# Substitutions in a minibinder against DNA-binding protein HU 1

The target was bacterial DNA-binding protein HU 1.

Target sequence: MNRSELIAALAERAEVTRKDADAVLAAFAETVGDIVAKGDEKVTIPGFLTFERTHRAARTARNPQTGQPIEIPAGFSVKVSAGTKLKEAAKGK

Starting binder sequence: SNYHYSKEEAADAFIDIFNTATAIFRAVANGASQEVIDRLERRLKRAFLRLLGEEVDVEIDTKGLQ

This is the structural model for those sequences.
Amino acid sequence: MNRSELIAALAERAEVTRKDADAVLAAFAETVGDIVAKGDEKVTIPGFLTFERTHRAARTARNPQTGQPIEIPAGFSVKVSAGTKLKEAAKGK
Amino acid sequence: SNYHYSKEEAADAFIDIFNTATAIFRAVANGASQEVIDRLERRLKRAFLRLLGEEVDVEIDTKGLQ
Repeated sequence: MNRSELIAALAERAEVTRKDADAVLAAFAETVGDIVAKGDEKVTIPGFLTFERTHRAARTARNPQTGQPIEIPAGFSVKVSAGTKLKEAAKGK
Repeated sequence: SNYHYSKEEAADAFIDIFNTATAIFRAVANGASQEVIDRLERRLKRAFLRLLGEEVDVEIDTKGLQ
């Protein structure tokens, strides 16, 4: 499903104009990006998806090809989690 | 660089994030190779780069998918 098809489906289901559905979709995407970038909260859509910024402390790991230590600097990751409905769908149910 | 996040660009990036994340969920649930999963994770990183304007690592919570 592409963006245009998604907008049409959202407008129909929510009983709003396509212009309004498009604006809400874009605002949703920007909101998720801002929350993840700031890292002071997470976005959860129950049963569907969670987006969260997680902090990773600096650590040492092993290069599996050479066996040499690799220093992994501190940083952040974006954690994406599936809610129960999406997990069931992914398993083919 | 002159990154201006238009509403259209943010929505396109997010749709790619969603499609790629769900593909990873399916790949894990179906026992796909680590090579397939790694390729999808690289695509997910690129989509988040488009949304956030900076390079980030990504994690998929695979609990309950296997």

All structures were modeled, and every effect on binding is a prediction rather than a measurement.

## 1. A21L

Binder A21, in the first helix, only grazed target V80. Leucine there left predicted stability essentially unchanged, and the starting design remained the incumbent. The longer side chain reached target F51 and V80, but binder E59 and D61 lost contact with target S77 and K79, respectively, which may have offset the added packing.

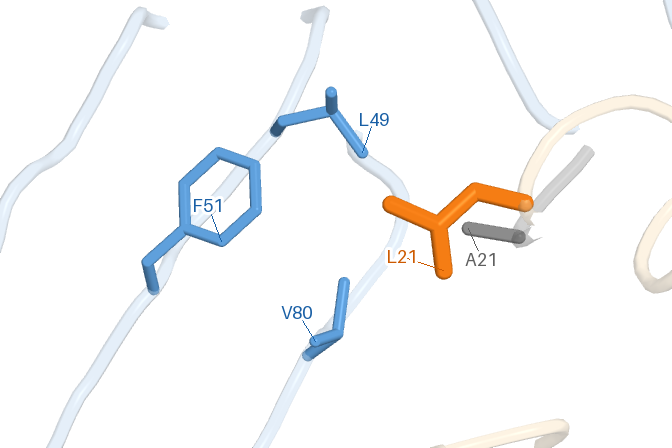
A21L is shown with the old side chain in gray, the new one in orange, and target L49, F51 and V80 in blue. In every panel, a dashed line is a polar contact in that particular model; the text follows the consensus of the predictions, so the two can differ.

## 2. F48I

Binder F48, in the second helix, lay against target strand residues F51, V78 and V80. Isoleucine was predicted to destabilize the complex and was not kept. The mutant could not be placed reliably on the target; a smaller, branched side chain may cover this broad hydrophobic patch poorly.

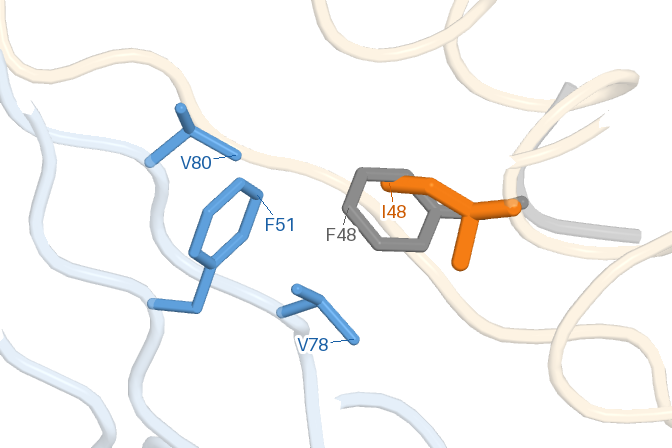
F48I is shown with target F51, V78 and V80.

## 3. F25I/R26F

In the first helix, binder F25 touched target L49, A82 and L86, and binder R26 touched target A90. Together the substitutions were predicted to stabilize the complex, and the mutant became the incumbent.

Binder I25 retained target A82 and L86, while binder F26 covered target A89 and A90. Binder N30 gained a hydrogen bond to the backbone of target A90, and binder A29 lost target K91. A phenyl ring plausibly suits these helical alanines better than a charged arginine, although neither substitution was tested alone.

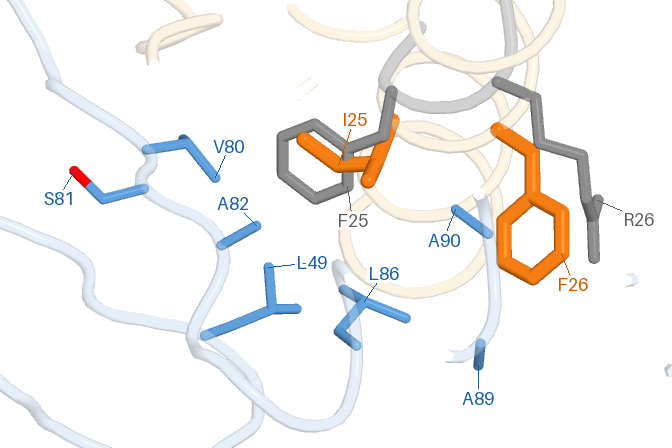
F25I/R26F is shown with target L49, A82, L86, A89 and A90.

## 4. F26E/A29Q

Binder F26 and A29, a helical turn apart, both rested on target A90. This pair of substitutions was predicted to destabilize the complex severely and was discarded. No dependable binding arrangement emerged. Placing a carboxylate and an amide against a small nonpolar surface probably cost packing and hydration without supplying polar partners.

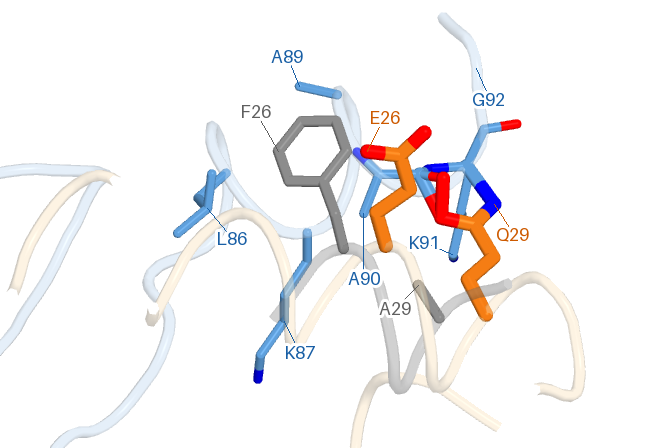
F26E/A29Q is shown near target L86, K87, A89, A90 and K91.

## 5. A29Q

This mutant changed only binder A29, which touched target A90. Destabilization was again predicted, and alanine stayed. The new contacts were uncertain, but glutamine may be too large for the site. Because the penalty was milder than with F26E/A29Q, glutamate at binder position 26 appeared to have carried its own cost.

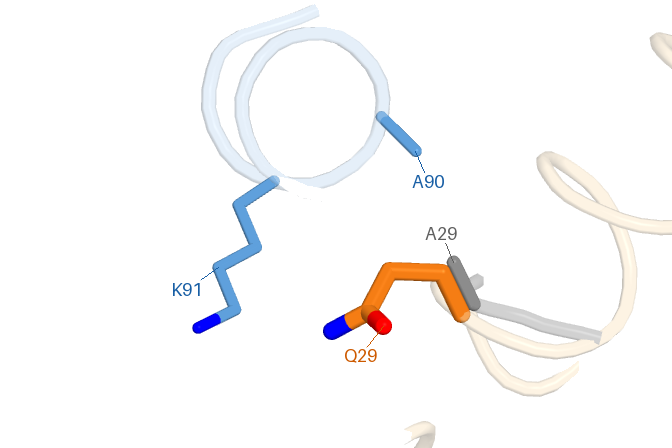
A29Q is shown beside target A90 and K91.

## 6. F18L

Midway along the first helix, binder F18 contacted target F48 and L49. Leucine was predicted to stabilize the complex and was carried forward. It kept target F48 and exchanged target L49 for F51. The flexible aliphatic side chain may fit between these aromatic residues more easily than a rigid ring.

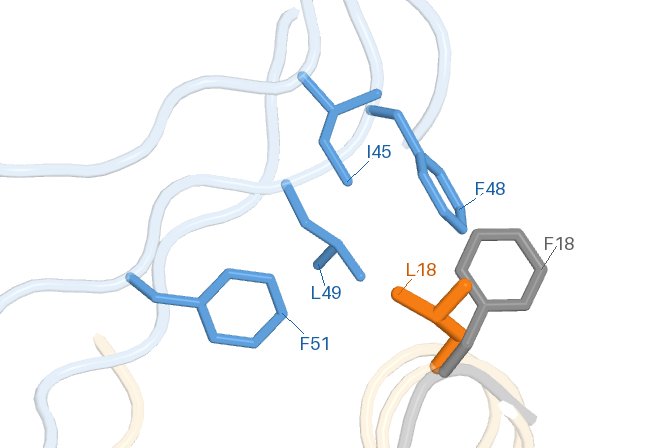
F18L is shown among target I45, F48, L49 and F51.

## 7. Y5E/I25F

Binder Y5, in the N-terminal loop, had no persistent target partner, while binder I25 touched target A82 and L86. The predicted effect was neutral, so the incumbent stood.

Binder E5 also lacked a partner. The restored binder F25 met target L49, V80, S81 and A82 but not L86, and binder F48 gained contact with target V80. Either hydrophobic residue seemed acceptable at position 25, hinting that R26F mattered more in mutant 3.

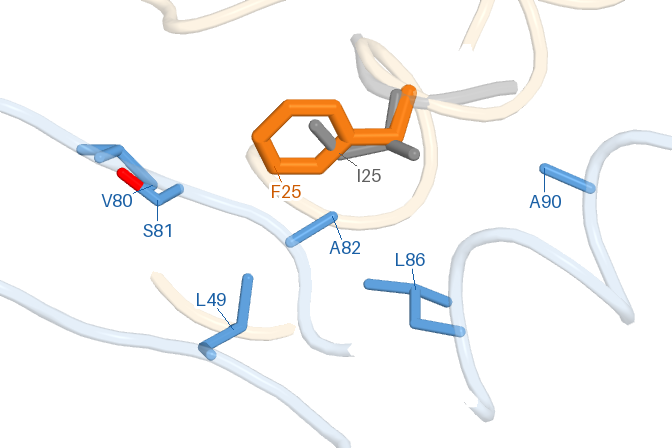
I25F is shown with target L49, V80, S81, A82 and L86.

## 8. A10L/D57I

Binder A10, in the first helix, brushed target A29 and E30. In the binder strand, D57 touched target S77 and paired its backbone with target V78. Predicted stability hardly moved, and neither substitution was retained.

Binder L10 remained peripheral. Binder I57 kept the strand contacts and added a backbone hydrogen bond with target F76, while binder E8 lost one to target R3. Pairing through main-chain atoms may explain the tolerance of such a different side chain.

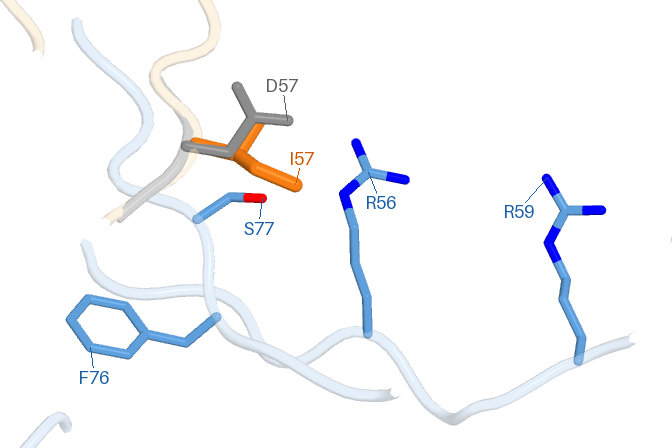
D57I is shown with target R56, R59, F76 and S77.

## 9. F14V/L65F

Binder F14, in the first helix, sat against target helix residues F28, A29 and V32, and L65 in the binder tail lay on target K87. The mutant was predicted to destabilize the complex strongly and was dropped.

Binder V14 no longer reached target V32. Binder F65 added target A82 and K91, and binder D61 formed a hydrogen bond to target S81. Valine may have left a hydrophobic gap, but this mutant alone could not separate the two effects.

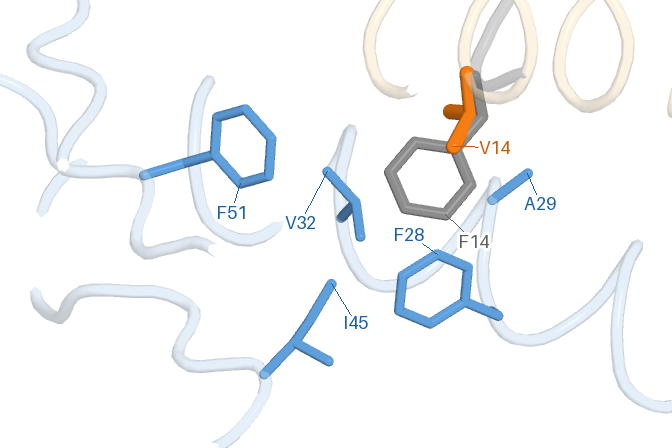
F14V is shown with target F28, A29, V32, I45 and F51.

## 10. I15V

Binder I15, in the first helix, contacted target R3 and L6. Shortening it to valine made no appreciable difference to predicted stability, and isoleucine stayed. Valine held target R3 but lost L6, suggesting that the latter contact contributed little.

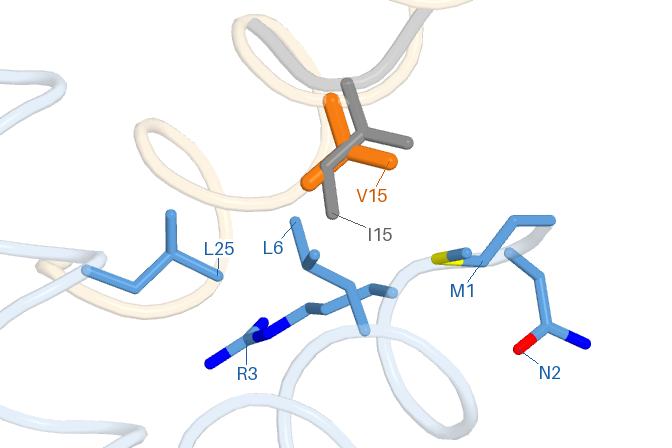
I15V is shown near target M1, N2, R3, L6 and L25.

## 11. E54R

Binder E54, in the loop after the second helix, leaned on target F76. The charge reversal was predicted neither to stabilize nor to destabilize the complex and was not adopted. Arginine lost that contact and approached the like-charged target R53, while binder F48 gained target V80. These changes may have balanced out.

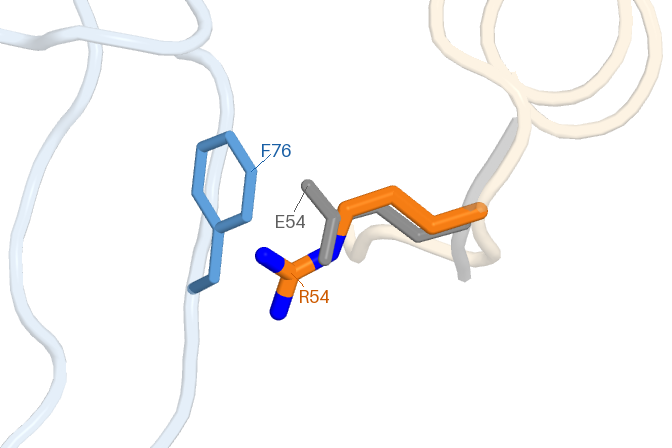
E54R is shown beside target F76.

## 12. L65F

Here binder L65, the tail residue touching target K87, was replaced alone. Phenylalanine was predicted to destabilize the complex, so leucine remained. The ring contacted target K87 and K91, and binder D61 gained a salt bridge with target K79, so the contacts did not explain the loss. The larger penalty in mutant 9 implied an additional cost from F14V.

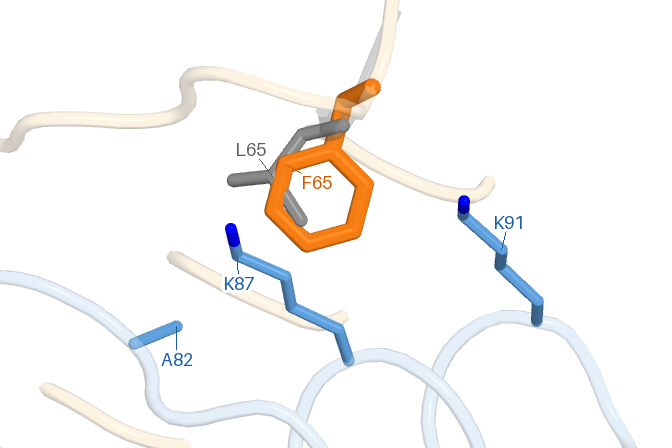
L65F is shown with target A82, K87 and K91.

## 13. Y5S/G64A

Binder Y5 made no lasting target contact, whereas the backbone of binder G64 hydrogen-bonded to target K91. The modeled complex was destabilized, and the incumbent was kept.

Binder S5 remained unengaged. Binder A64 traded the hydrogen bond for contact with target K87, and binder K63 lost its backbone bond to that lysine, although binder D61 gained a salt bridge with target K79. Glycine may permit a tail conformation that alanine disfavors, but Y5S could also have contributed.

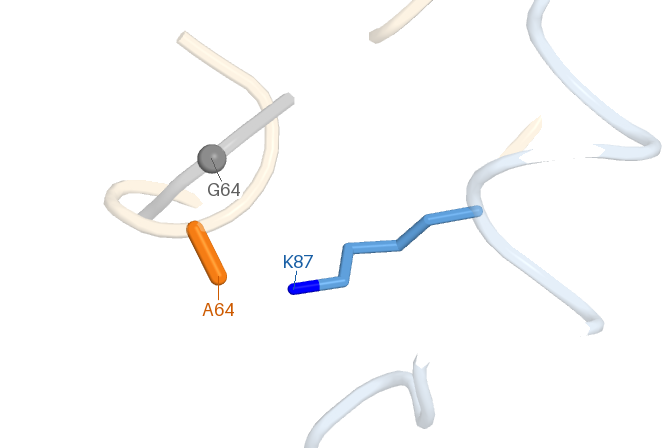
G64A is shown beside target K87.

## 14. A10K/E54R

Binder A10 lay at the edge of target A29 and E30, and binder E54 touched target F76. This combination was predicted to stabilize the complex and became the incumbent.

Binder K10 only skimmed target A29, while binder R54 held target F76 despite the nearby target R53. Binder F48 and L51 gained target V80 and A29, respectively, and binder E8 lost its backbone bond to target R3. Since E54R alone was neutral, the gain presumably came from A10K or the pairing. Lysine might be attracted to target E30, but no salt bridge appeared.

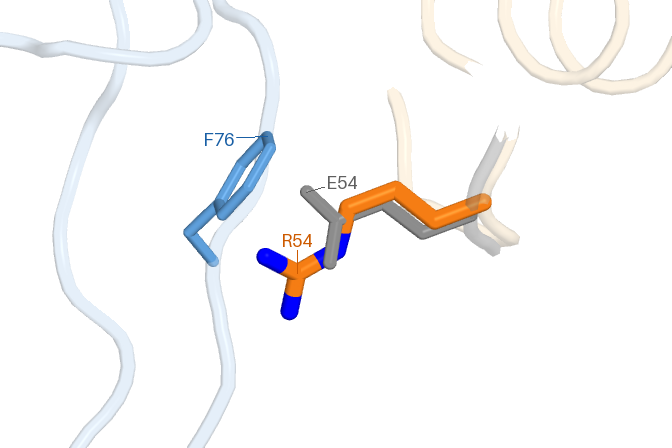
E54R is shown next to target F76.

## 15. D12K/V58F

Binder D12, in the first helix, formed a salt bridge with target R3, and V58 in the binder strand lightly touched target V78. A large destabilization was predicted, and both substitutions were rejected.

Binder K12 scarcely reached target R3, while binder F58 pressed against target V78. Binder L52 lost target F76, and binder E59 lost a hydrogen bond to target T54. The broken charge pair, crowding along the strand, or both could have been responsible.

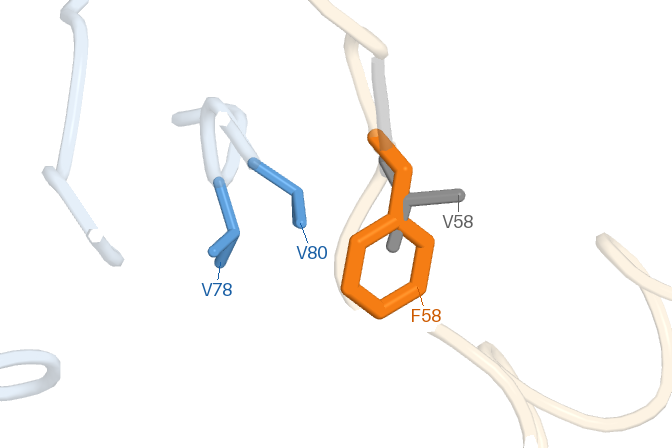
V58F is shown with target V78 and V80.

## 16. V58Y/L65Q

Binder V58 made marginal contact with target V78, and binder L65 rested against target K87. The substitutions were predicted to destabilize the complex greatly, leaving the incumbent in place. No trustworthy bound structure was obtained. An oversized ring at position 58 would be consistent with mutant 15, and a preference for leucine at position 65 with mutant 12, but neither effect was isolated here.

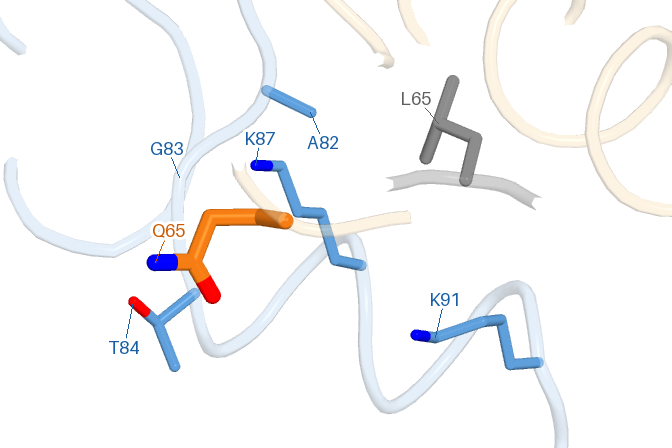
L65Q, overlaid on the earlier design's pose, is shown with target A82, G83, T84, K87 and K91.

## 17. L51F/L52T

In the second helix, binder L51 touched target A29 and G33, and binder L52 touched target G33 and F76. Predicted stability fell sharply, and the mutant was set aside.

Binder F51 added target V32, but binder T52 made no sustained contact. Elsewhere, binder F14 and D61 gained target F51 and K79, while binder A21 and E59 lost target L49 and T54. The small, polar threonine may have removed an important hydrophobic link, though the added ring could also have displaced the helix.

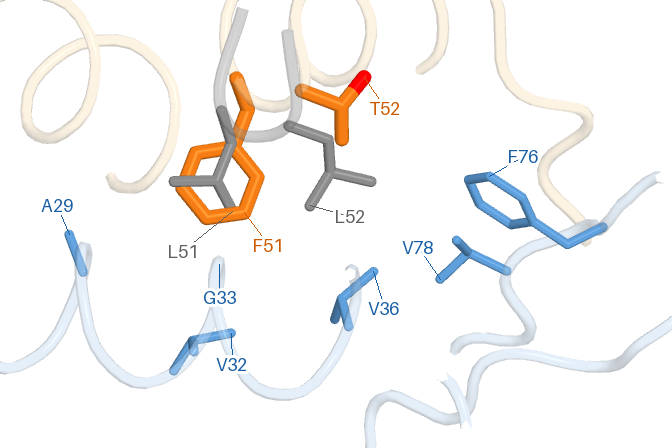
L51F/L52T is shown with target A29, V32, G33, V36, F76 and V78.

## Final design and target preferences

The best design was mutant 14, carrying A10K/F18L/F25I/R26F/E54R relative to the start. Together these substitutions were predicted to stabilize the complex substantially.

Final binder sequence: SNYHYSKEEKADAFIDILNTATAIIFAVANGASQEVIDRLERRLKRAFLRLLGREVDVEIDTKGLQ

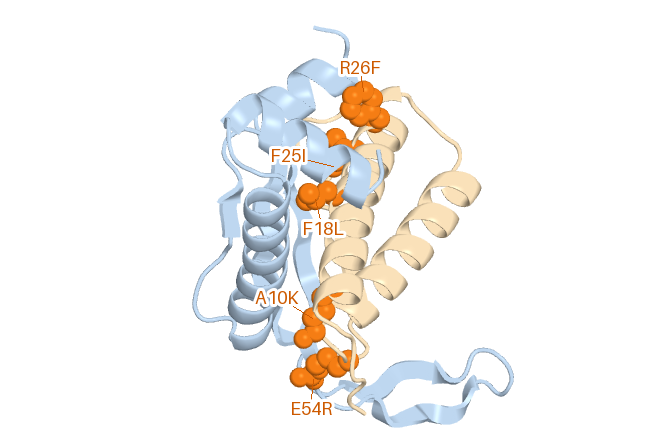
The final complex is shown with the target in pale blue, the binder in pale orange, and side chains that differ from the start as orange spheres.

The predictions favored a hydrophobic binder face with closely matched side-chain sizes. Phenylalanine suited binder position 14 against target F28, A29 and V32, position 48 against target F51, V78 and V80, and position 26 against target A89 and A90. Leucine suited binder position 18, alanine position 29, and a leucine pair positions 51 and 52. Binder positions 15, 21 and 25 tolerated the hydrophobic alternatives tried.

Around this face, the favored design paired binder D12 with target R3 and bonded the backbone of binder residues 57, 59 and 61 to target V78 and V80. Its tail, with G64 and L65, lay along target K87 and K91.

The predictions argued against shrinking binder F14 or F48, placing polar residues at positions 26 and 29, or putting a ring at position 65. Reversing the charge at binder position 12, adding rings at 51 or 58, and replacing L52 or G64 also looked unfavorable, although that evidence came only from paired substitutions.